An exposed stretch of β-strands poses a mixed chemical problem for an antibody. Backbone groups need hydrogen-bond partners, nonpolar side chains need cover, and the charged residues between them are costly to take out of water. The site considered here, on the sporulation protein YabP from Carboxydocella, has all these features and is rich in acidic residues. The binder is an antibody Fv.

The target sequence, which may be a single domain of the protein, is: MESKKTVTGQRLEVLNREEVIITGVEHVDSFDEQVISLKTNLGNLILKGEGLNITQLNMEEGKLVVQGYLYSLTYAETKGGKSKGIFDKLLK

The starting design is: VH: QVQLQESGPGLVAPSQSLSITCTVSGFSLTKYLINWVRQPPGKGLEWLGMIITDGLANYNSALKSRLSISKDNSKSQVFLKMNSLHTDDTARYYCARNLNGYLEYWGQGTTLTVSS VL: DIVLTQSPASLSASVGETVTITCRASGNIRGRLAWYQQKQGKSPQLLVYSASTLADGVPSRFSGSGSGTQYSLKINSLQPEDFGSYYCQHYWGLSPTFGGGTKLEIK

In silico complex, binder last:
Amino acid sequence: MESKKTVTGQRLEVLNREEVIITGVEHVDSFDEQVISLKTNLGNLILKGEGLNITQLNMEEGKLVVQGYLYSLTYAETKGGKSKGIFDKLLK
Amino acid sequence: QVQLQESGPGLVAPSQSLSITCTVSGFSLTKYLINWVRQPPGKGLEWLGMIITDGLANYNSALKSRLSISKDNSKSQVFLKMNSLHTDDTARYYCARNLNGYLEYWGQGTTLTVSS
Amino acid sequence: DIVLTQSPASLSASVGETVTITCRASGNIRGRLAWYQQKQGKSPQLLVYSASTLADGVPSRFSGSGSGTQYSLKINSLQPEDFGSYYCQHYWGLSPTFGGGTKLEIK
């Protein structure tokens, strides 16, 4: 068997702040036009912006495409449980 | 070859619930997004909602309280459910494959009539 | 939600004429606009995406243009198969909407 089962990396591409392409995506936790919350192979990732929408999600490749206007892209630390309240406020 | 085909009950009484099935072939529901659109007789197109590959769904805000979209990847099927039907829900219902936000392939649609 | 105002609502034209259909958005949709053709009794078919890109197999007599809030579809040299209804649709954000449609009838 010759599969590329494990990709240890992650790629983030931001095109004109209007399109974001992410590999290594494991799960979309939630999304709306302002906030998209993801689980990735390198930790949790939060995208904030306006007019955000998921326009591609290929779970076999772990590839996500988001369109809209990007304000920020943040790796969020959730270890220790204390960050839950911070996440709730960020996702507001 | 990409195909989508809707099937539903045809005729339903008011206040009852609707379930329409979209069966797809030629592509995998683990790779592509599916949208639902309806068209009342003699009227225009109305977007109902979308399901992403993970199974999360987003809905038309005016209809959100009555809609549910789900899928079964192993059967290549997407389901649209609508509660508390009104005669205004009479329409042709379509599923369509979404790529990059626009709808590249459409099913033939299935007609729902809501009548007493 | 962004509202698309499509005009005219109906249009009569002869084979060989050139027609233009407009779509005005209530807010900036940044070129995220598609056009669909729907022939009588059939499903919609994609004609144009990203405001100006023709979908595969669409004849070059169709062209889309516009930016910001103003968009148009032009059909040069109308053919008998071009009669039907046309819809614009935006896909900015999570609430995509359609224009009200334009019915193109043979004169």
């Amino acid at each position: 068997m010759e599969s590329k089962k494990t990709v240890t990396g992650q790629r983030l591409e931001v095109l004109n702040r209007e399109e974001v392409i992410i590999t290594g995506v494991e799960h979309v936790d939630s999304f709306d036009e302002q906030v998209i919350s993801l689980k990735t192979n390198l930790g949790n990732l939060i995208l904030k912006g306006e007019g955000l929408n998921i326009t591609q999600l290929n779970m076999e490749e772990g590839k996500l495409v988001v369109q809209g206007y990007l304000y920020s892209l943040t790796y969020a630390e959730t270890k220790g449980g204390k960050s839950k309240g911070i996440f709730d406020k960020l996702l507001k | 070859q990409v195909q989508l085909q809707e099937s539903g009950p045809g005729l339903v009484a008011p206040s009852q619930s609707l379930s329409i099935t979209c069966t797809v072939s030629g592509f995998s529901l683990t790779k592509y997004l599916i949208n639902w659109v309806r068209q009342p007789p003699g009227k225009g197109l109305e977007w109902l909602g979308m399901i992403i590959t993970d199974g999360l769904a987003n809905y038309n805000s005016a209809l959100k309280s009555r809609l549910s979209i789900s899928k079964d990847n192993s059967k290549s099927q997407v389901f649209l459910k609508m509660n508390s039907l009104h005669t205004d829900d009479t329409a042709r219902y379509y599923c369509a494959r979404n790529l990059n936000g626009y709808l590249e392939y459409w099913g033939q649609g299935t007609t729902l009539t809501v009548s007493s | 939600d962004i509202v698309l105002t499509q005009s005219p609502a109906s249009l009569s034209a002869s084979v060989g004429e050139t027609v233009t259909i407009t779509c005005r958005a209530s807010g900036n949709i940044r070129g995220r606009l598609a056009w669909y053709q729907q022939k009588q009794g059939k499903s919609p078919q994609l004609l144009v995406y990203s405001a100006s890109t023709l979908a595969d197999g669409v004849p070059s007599r169709f062209s889309g243009s516009g930016s910001g809030t103003q968009y148009s579809l032009k059909i040069n040299s109308l053919q008998p198969e071009d009669f039907g209804s046309y819809y614009c649709q935006h896909y900015w954000g999570l609430s995509p909407t359609f224009g009200g449609g334009t019915k193109l009838e043979i004169k």

Every structure and outcome below reflects a prediction of the interface, and none is a laboratory result. Numbering runs sequentially along each chain and follows no antibody scheme. Binder residues are marked VH or VL, and unmarked residues belong to YabP.

At the outset, the VH loops lie against His27 to Phe31 and Thr55 to Glu60, while the VL loops reach Glu18, Phe31 to Glu33, Glu50 to Asn53, Gln67 and Gly68. Each variant is made from, and compared with, the best design so far.

VL Leu94→Ser produces tighter predicted binding than the starting design. The leucine, in CDR-L3, lies against Phe31, Asp32, Glu33 and Asn53. Serine keeps the Phe31 and Asp32 contacts and hydrogen-bonds to the Leu52 backbone through both its main chain and its hydroxyl, although backbone bonds to Glu33 and, from VL Gly93, to Asn53 disappear. A small polar residue seems better suited to this exposed backbone. The substitution is carried forward.

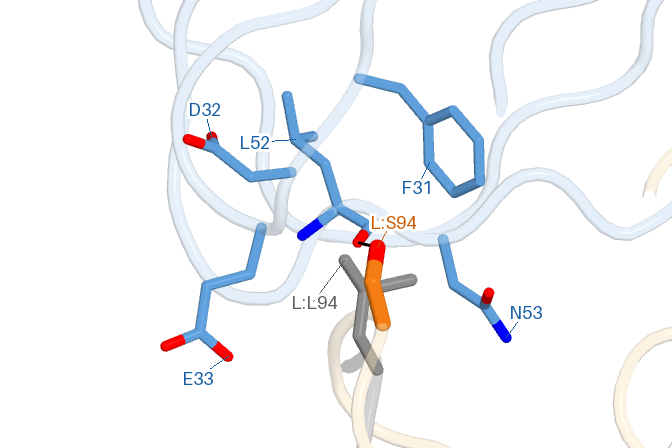
VL Leu94→Ser beside Phe31, Asp32, Glu33, Leu52 and Asn53, with the old side chain gray, the new one orange and target residues blue. In every panel, a dashed line is a polar contact in that particular model; the text follows the consensus of the predictions, so the two can differ.

VL Arg32→Asn, in CDR-L1, is predicted to disfavor binding. Arginine reaches the Glu18 backbone and rests against Gln67, whereas the shorter asparagine only hydrogen-bonds to Gln67. Nearby, VL Trp92 moves from Glu50 and Gly51 toward Glu18 and Gln67, and VL Gly93 loses its backbone bond to Gly51. This disturbance of CDR-L3 may be the main cost.

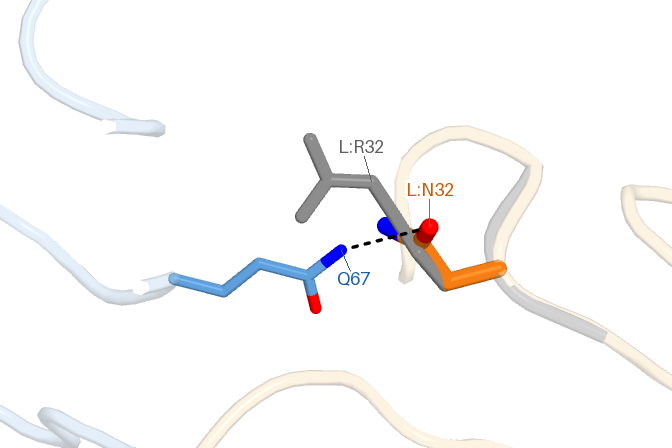
VL Arg32→Asn near Gln67, with the old binder laid onto the new pose.

The VH Asn100→Tyr variant has a looser modelled hold on the target. This CDR-H3 position keeps its backbone bond to Thr55, but the amide's hydrogen bond to Gln56 gives way to ring packing. VL Ser94 also loses its main-chain bond to Leu52, and VL Trp92 leaves Glu50, suggesting that the bulky ring unsettles the fit some distance away.

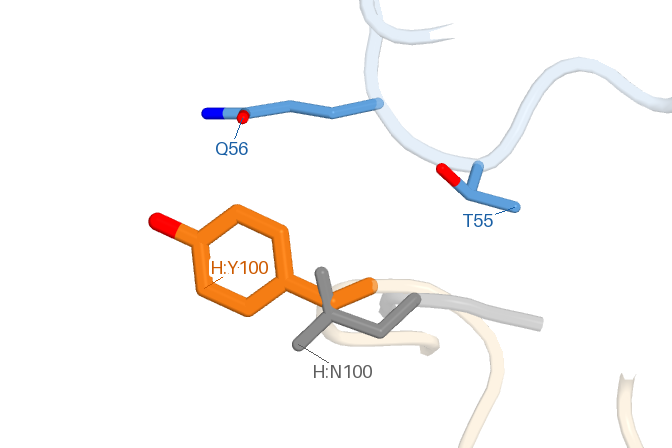
VH Asn100→Tyr beside Thr55 and Gln56.

Carrying VH Thr53→Tyr + VH Asp54→Glu + VL Gly93→Lys, the binder is expected to attach less firmly. In CDR-H2, tyrosine trades threonine's bond to the Leu57 backbone for a bond to His27 and broader packing. Glutamate makes no lasting contact where aspartate bonded to His27 and the Val28 backbone, and lysine exchanges the Gly51 backbone bond for one to Gln67. The pose shifts, breaking the salt bridge from VH Lys31 to Glu60. No single substitution can be blamed.

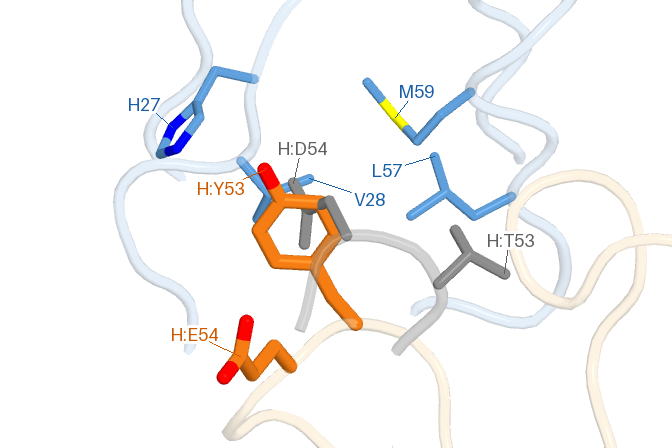
VH Thr53→Tyr + VH Asp54→Glu near His27, Val28, Leu57 and Met59.

For VH Leu33→Gly, the computed verdict is strongly detrimental. This CDR-H1 leucine packs against Ile54 and Thr55, and without it no reliable pose emerges. Glycine removes nonpolar cover and makes the backbone more flexible, and either effect could undermine the interface.

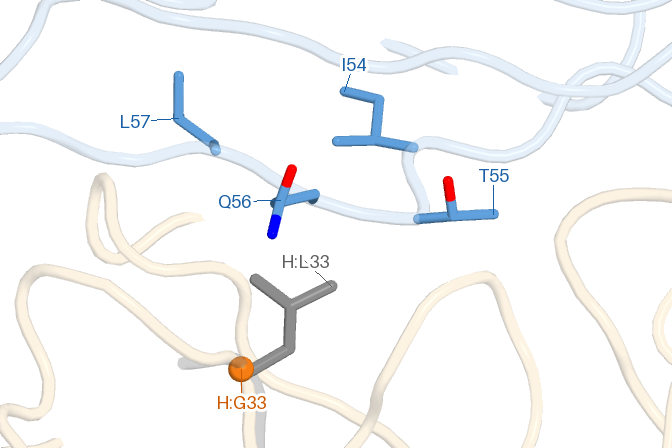
VH Leu33→Gly with Ile54, Thr55, Gln56 and Leu57.

VL Arg30→Val leaves the predicted hold looser. In the best design so far, this CDR-L1 arginine only brushes Glu18, Glu50 and Tyr69, and valine merely grazes Glu18. Such faint contacts explain little, but a positive charge near glutamates can help even without close packing.

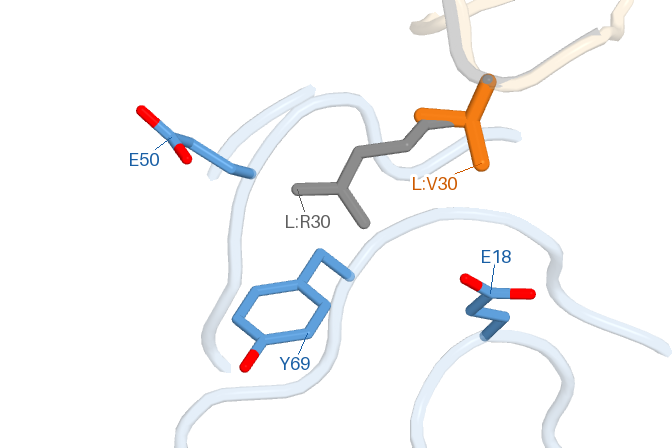
VL Arg30→Val near Glu18, Glu50 and Tyr69.

VH Thr53→Asn + VL Arg32→Leu + VL Gly93→Ser gives roughly equivalent binding in the model. Asparagine bonds to the backbone of Val28 instead of Leu57. Leucine keeps the Gln67 packing without the Glu18 bond, and serine touches Gly51 without bonding to it. New hydrogen bonds from VL Tyr91 to Asn53 and from VL Ser94 to Glu33 may offset the losses. The set is not retained.

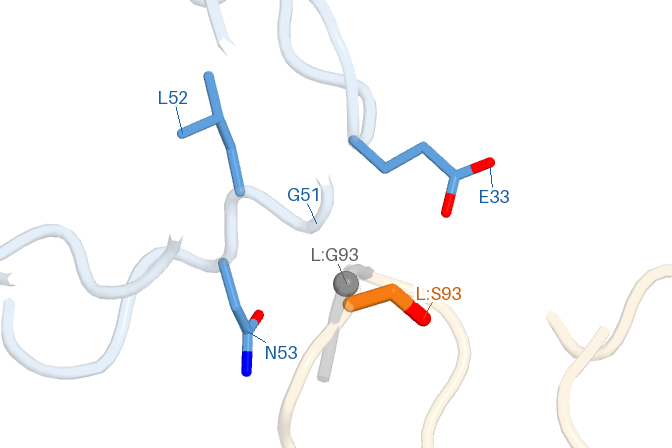
VL Gly93→Ser among Glu33, Gly51, Leu52 and Asn53.

Within CDR-L3, VL Gly93→Asp is computed to work against binding. The backbone bond to Gly51 is replaced by packing against Gly51 and Glu33. Any side chain here may hinder the close approach of the backbones, and this one also brings a negative charge next to a glutamate.

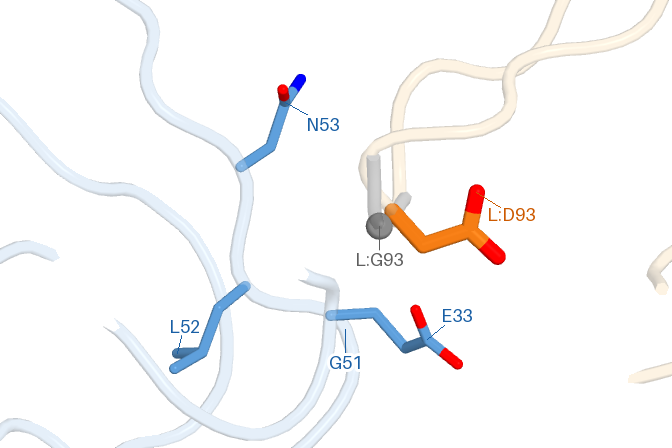
VL Gly93→Asp among Glu33, Gly51, Leu52 and Asn53.

With VH Leu33→Gly + VH Ile52→Val + VH Asp54→Val, the predicted hold is far looser. The substitutions remove the leucine, shorten an isoleucine that covers Val28, Phe31, Ile54 and Leu57, and eliminate the aspartate's hydrogen-bonding group. The pose becomes uncertain, but the glycine alone already has that effect, so the valines cannot be judged separately.

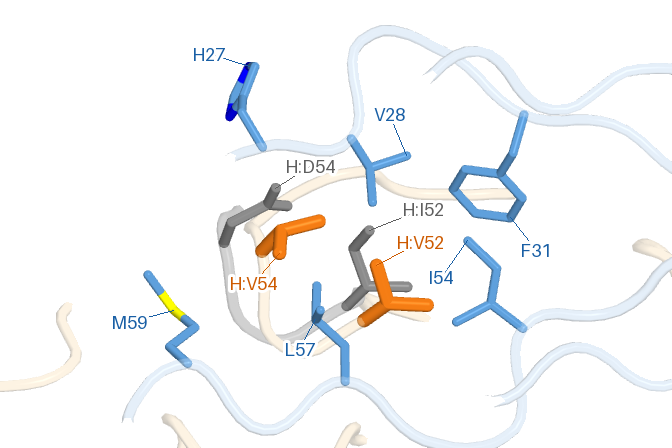
VH Asp54→Val + VH Ile52→Val near His27, Val28, Phe31, Ile54, Leu57 and Met59, with the variant laid onto the earlier design's pose.

Bearing VH Asp54→Ser, the binder is expected to attach much less firmly. Aspartate bonds to His27 and the Val28 backbone while lying against Leu57 and Met59; serine only skims the latter pair. Since the longer glutamate also loses these bonds, the reach and geometry of aspartate probably matter more than polarity or charge alone.

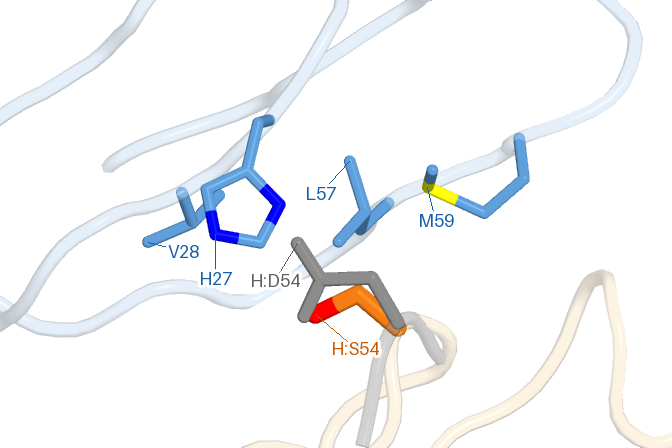
VH Asp54→Ser near His27, Val28, Leu57 and Met59.

The prediction rates VL Gly93→Thr as detrimental. Threonine packs against Gly51 and gains a backbone bond to Asn53, but the backbone bond to Gly51 is again lost. VL Trp92 lifts off Glu50 and Gly51, and VL Arg32 releases Glu18. As with aspartate, the loop appears to sit better without a side chain here.

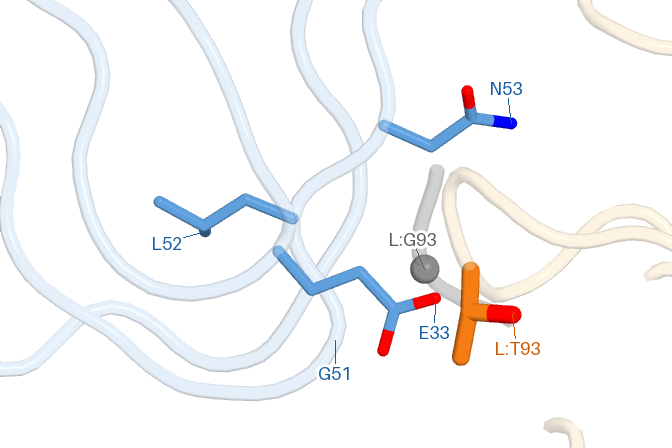
VL Gly93→Thr among Glu33, Gly51, Leu52 and Asn53.

VH Thr53→Asn + VH Leu99→Phe + VL Tyr91→Val tightens the modelled hold. Asparagine again switches from the Leu57 backbone to that of Val28. The other positions have little direct contact: phenylalanine gives up leucine's light touch on Thr55 and Gln56, and valine grazes Asn53 where tyrosine grazed Asn53 and Gln67. Some contacts even vanish, including the bond from VH Asp54 to His27. The contacts do not explain the gain, and no substitution can be credited alone. All three are carried forward.

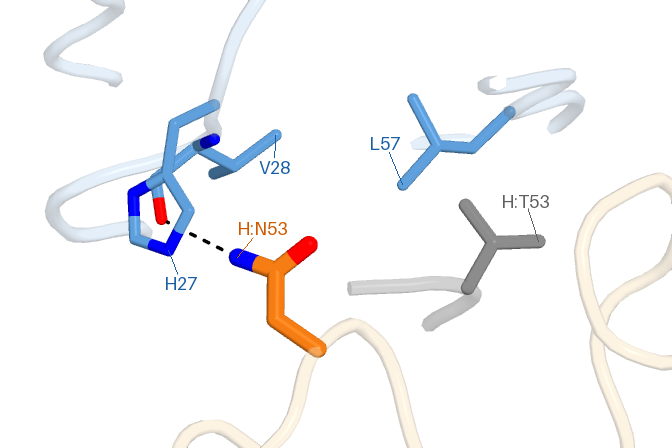
VH Thr53→Asn near His27, Val28 and Leu57, with the old binder laid onto the new pose.

VH Tyr32→Phe produces essentially the same predicted binding. Either ring makes only glancing contact with Leu57 from CDR-H1, so the hydroxyl appears to contribute little. Tyrosine stays.

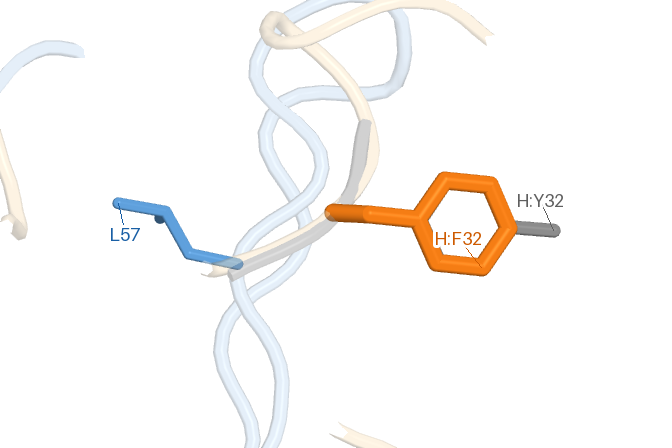
VH Tyr32→Phe beside Leu57.

In CDR-H3, VH Asn98→Val is predicted to favor binding. Both residues lie just within reach of Thr55. Elsewhere, VL Ser94 gains contact with Asp32 and VH Asn100 loses its bond to Gln56. Valine may improve the loop's internal packing or shape, though the contacts offer no clear reason. It joins the best design so far.

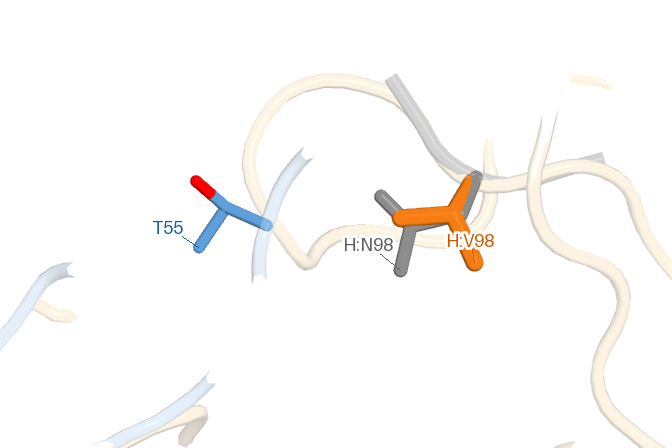
VH Asn98→Val beside Thr55.

The computed grip of the VH Thr30→Ser + VH Met50→Arg + VH Ile52→Thr variant is much looser. The original threonine bonds to the Met59 backbone and to Glu60, methionine lies at the fringe of Phe31, Asn53 and Ile54, and isoleucine covers Val28, Phe31 and Ile54. No dependable pose remains. Putting charge and polarity against a hydrophobic patch is a plausible cause, but the effects are not separated.

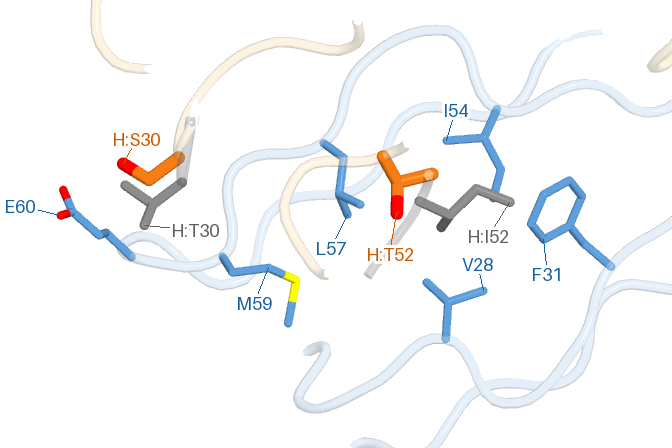
VH Thr30→Ser + VH Ile52→Thr with Val28, Phe31, Ile54, Leu57, Met59 and Glu60.

Given VH Leu29→Phe + VL Arg30→Lys + VL Gly93→Ser, the binder is expected to attach far less firmly. Neither residue at VH 29 steadily touches the target. VL Arg30, by now salt-bridged to Glu50 and resting on Tyr69, gives way to a lysine that pairs with Glu18. Serine forfeits the Gly51 bond, and VH Lys31 loses its salt bridge to Glu60. The same serine appeared in a neutral variant, so it need not account for the large loss.

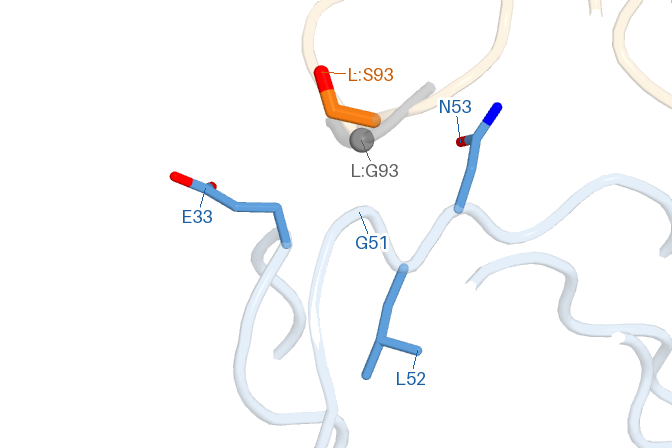
VL Gly93→Ser among Glu33, Gly51, Leu52 and Asn53.

On its own, VL Arg32→Leu is inconsequential for predicted binding. Leucine loses the Glu18 backbone bond but still packs against Gln67. Set beside the asparagine variant, this suggests that packing on Gln67 and leaving CDR-L3 undisturbed matter more than charge. Arginine is kept.

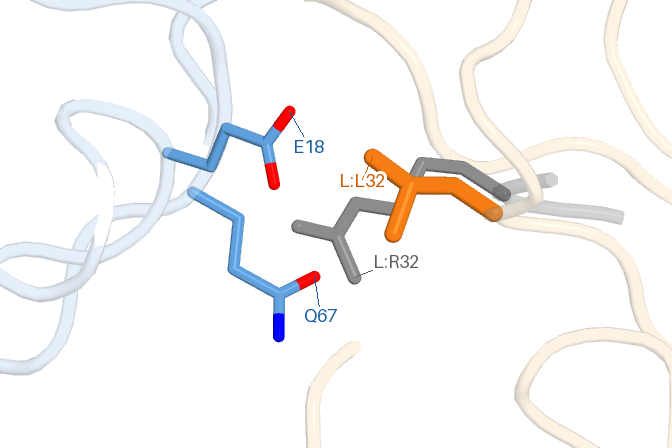
VL Arg32→Leu near Glu18 and Gln67.

VH Met50→Glu + VH Asn58→Trp + VL Arg30→Ile leaves the modelled hold far looser, with no trustworthy pose. A charge replaces the methionine near Phe31 and Ile54, a large ring replaces the asparagine lying against Phe31, and isoleucine cannot form arginine's salt bridge to Glu50. Any of these could contribute.

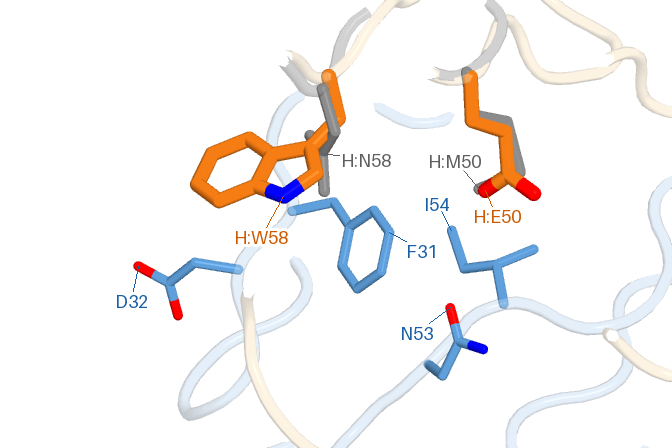
VH Asn58→Trp + VH Met50→Glu near Phe31, Asp32, Asn53 and Ile54, with the variant laid onto the earlier design's pose.

The best design overall carries VH Thr53→Asn + VH Asn98→Val + VH Leu99→Phe + VL Tyr91→Val + VL Leu94→Ser. It is predicted to bind far better than the starting design, and its interface is modelled with confidence.

Its sequence is: VH: QVQLQESGPGLVAPSQSLSITCTVSGFSLTKYLINWVRQPPGKGLEWLGMIINDGLANYNSALKSRLSISKDNSKSQVFLKMNSLHTDDTARYYCARVFNGYLEYWGQGTTLTVSS VL: DIVLTQSPASLSASVGETVTITCRASGNIRGRLAWYQQKQGKSPQLLVYSASTLADGVPSRFSGSGSGTQYSLKINSLQPEDFGSYYCQHVWGSSPTFGGGTKLEIK

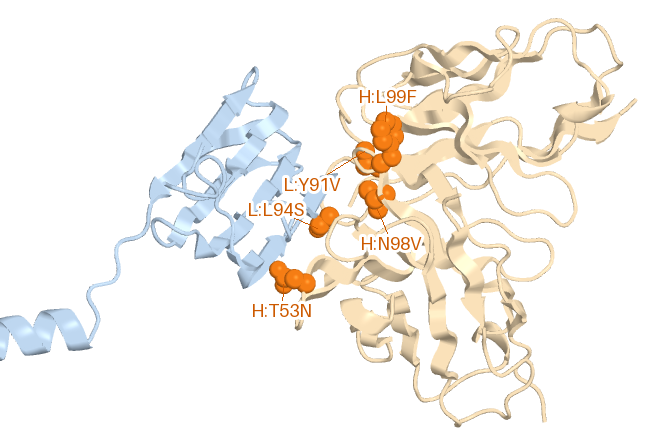
The final complex, with the target pale blue, the binder pale orange and side chains that differ from the start as orange spheres.

For this target, the predictions favor nonpolar cover combined with well-placed backbone bonds. VH Leu33 covers Ile54, Gln56 and Leu57, while VH Ile52, VH Leu56 and VH Asn58 share the patch around Val28 and Phe31. VH Asn53 bonds to the Val28 backbone, and aspartate is preferred at VH 54, although it is not among the final design's main contacts. The acidic rim suits positive partners, with VH Lys31 joining VH Thr30 at Glu60 and VL Arg30 pairing with Glu50. In CDR-L3, the models favor VL Trp92 lying over Gly51, glycine at VL 93 for the backbone bond, and a small polar residue at VL 94. VL 32 accepts arginine or leucine against Gln67, and valine is favored at VH 98 despite little contact.

The predictions argue against stripping the side chain from VH 33, placing a bulky ring at VH 100, adding a side chain at VL 93 or removing the charge at VL 30. Charges at VH 50 and polar replacement of VH Ile52 also look risky, though that evidence comes only from combined substitutions.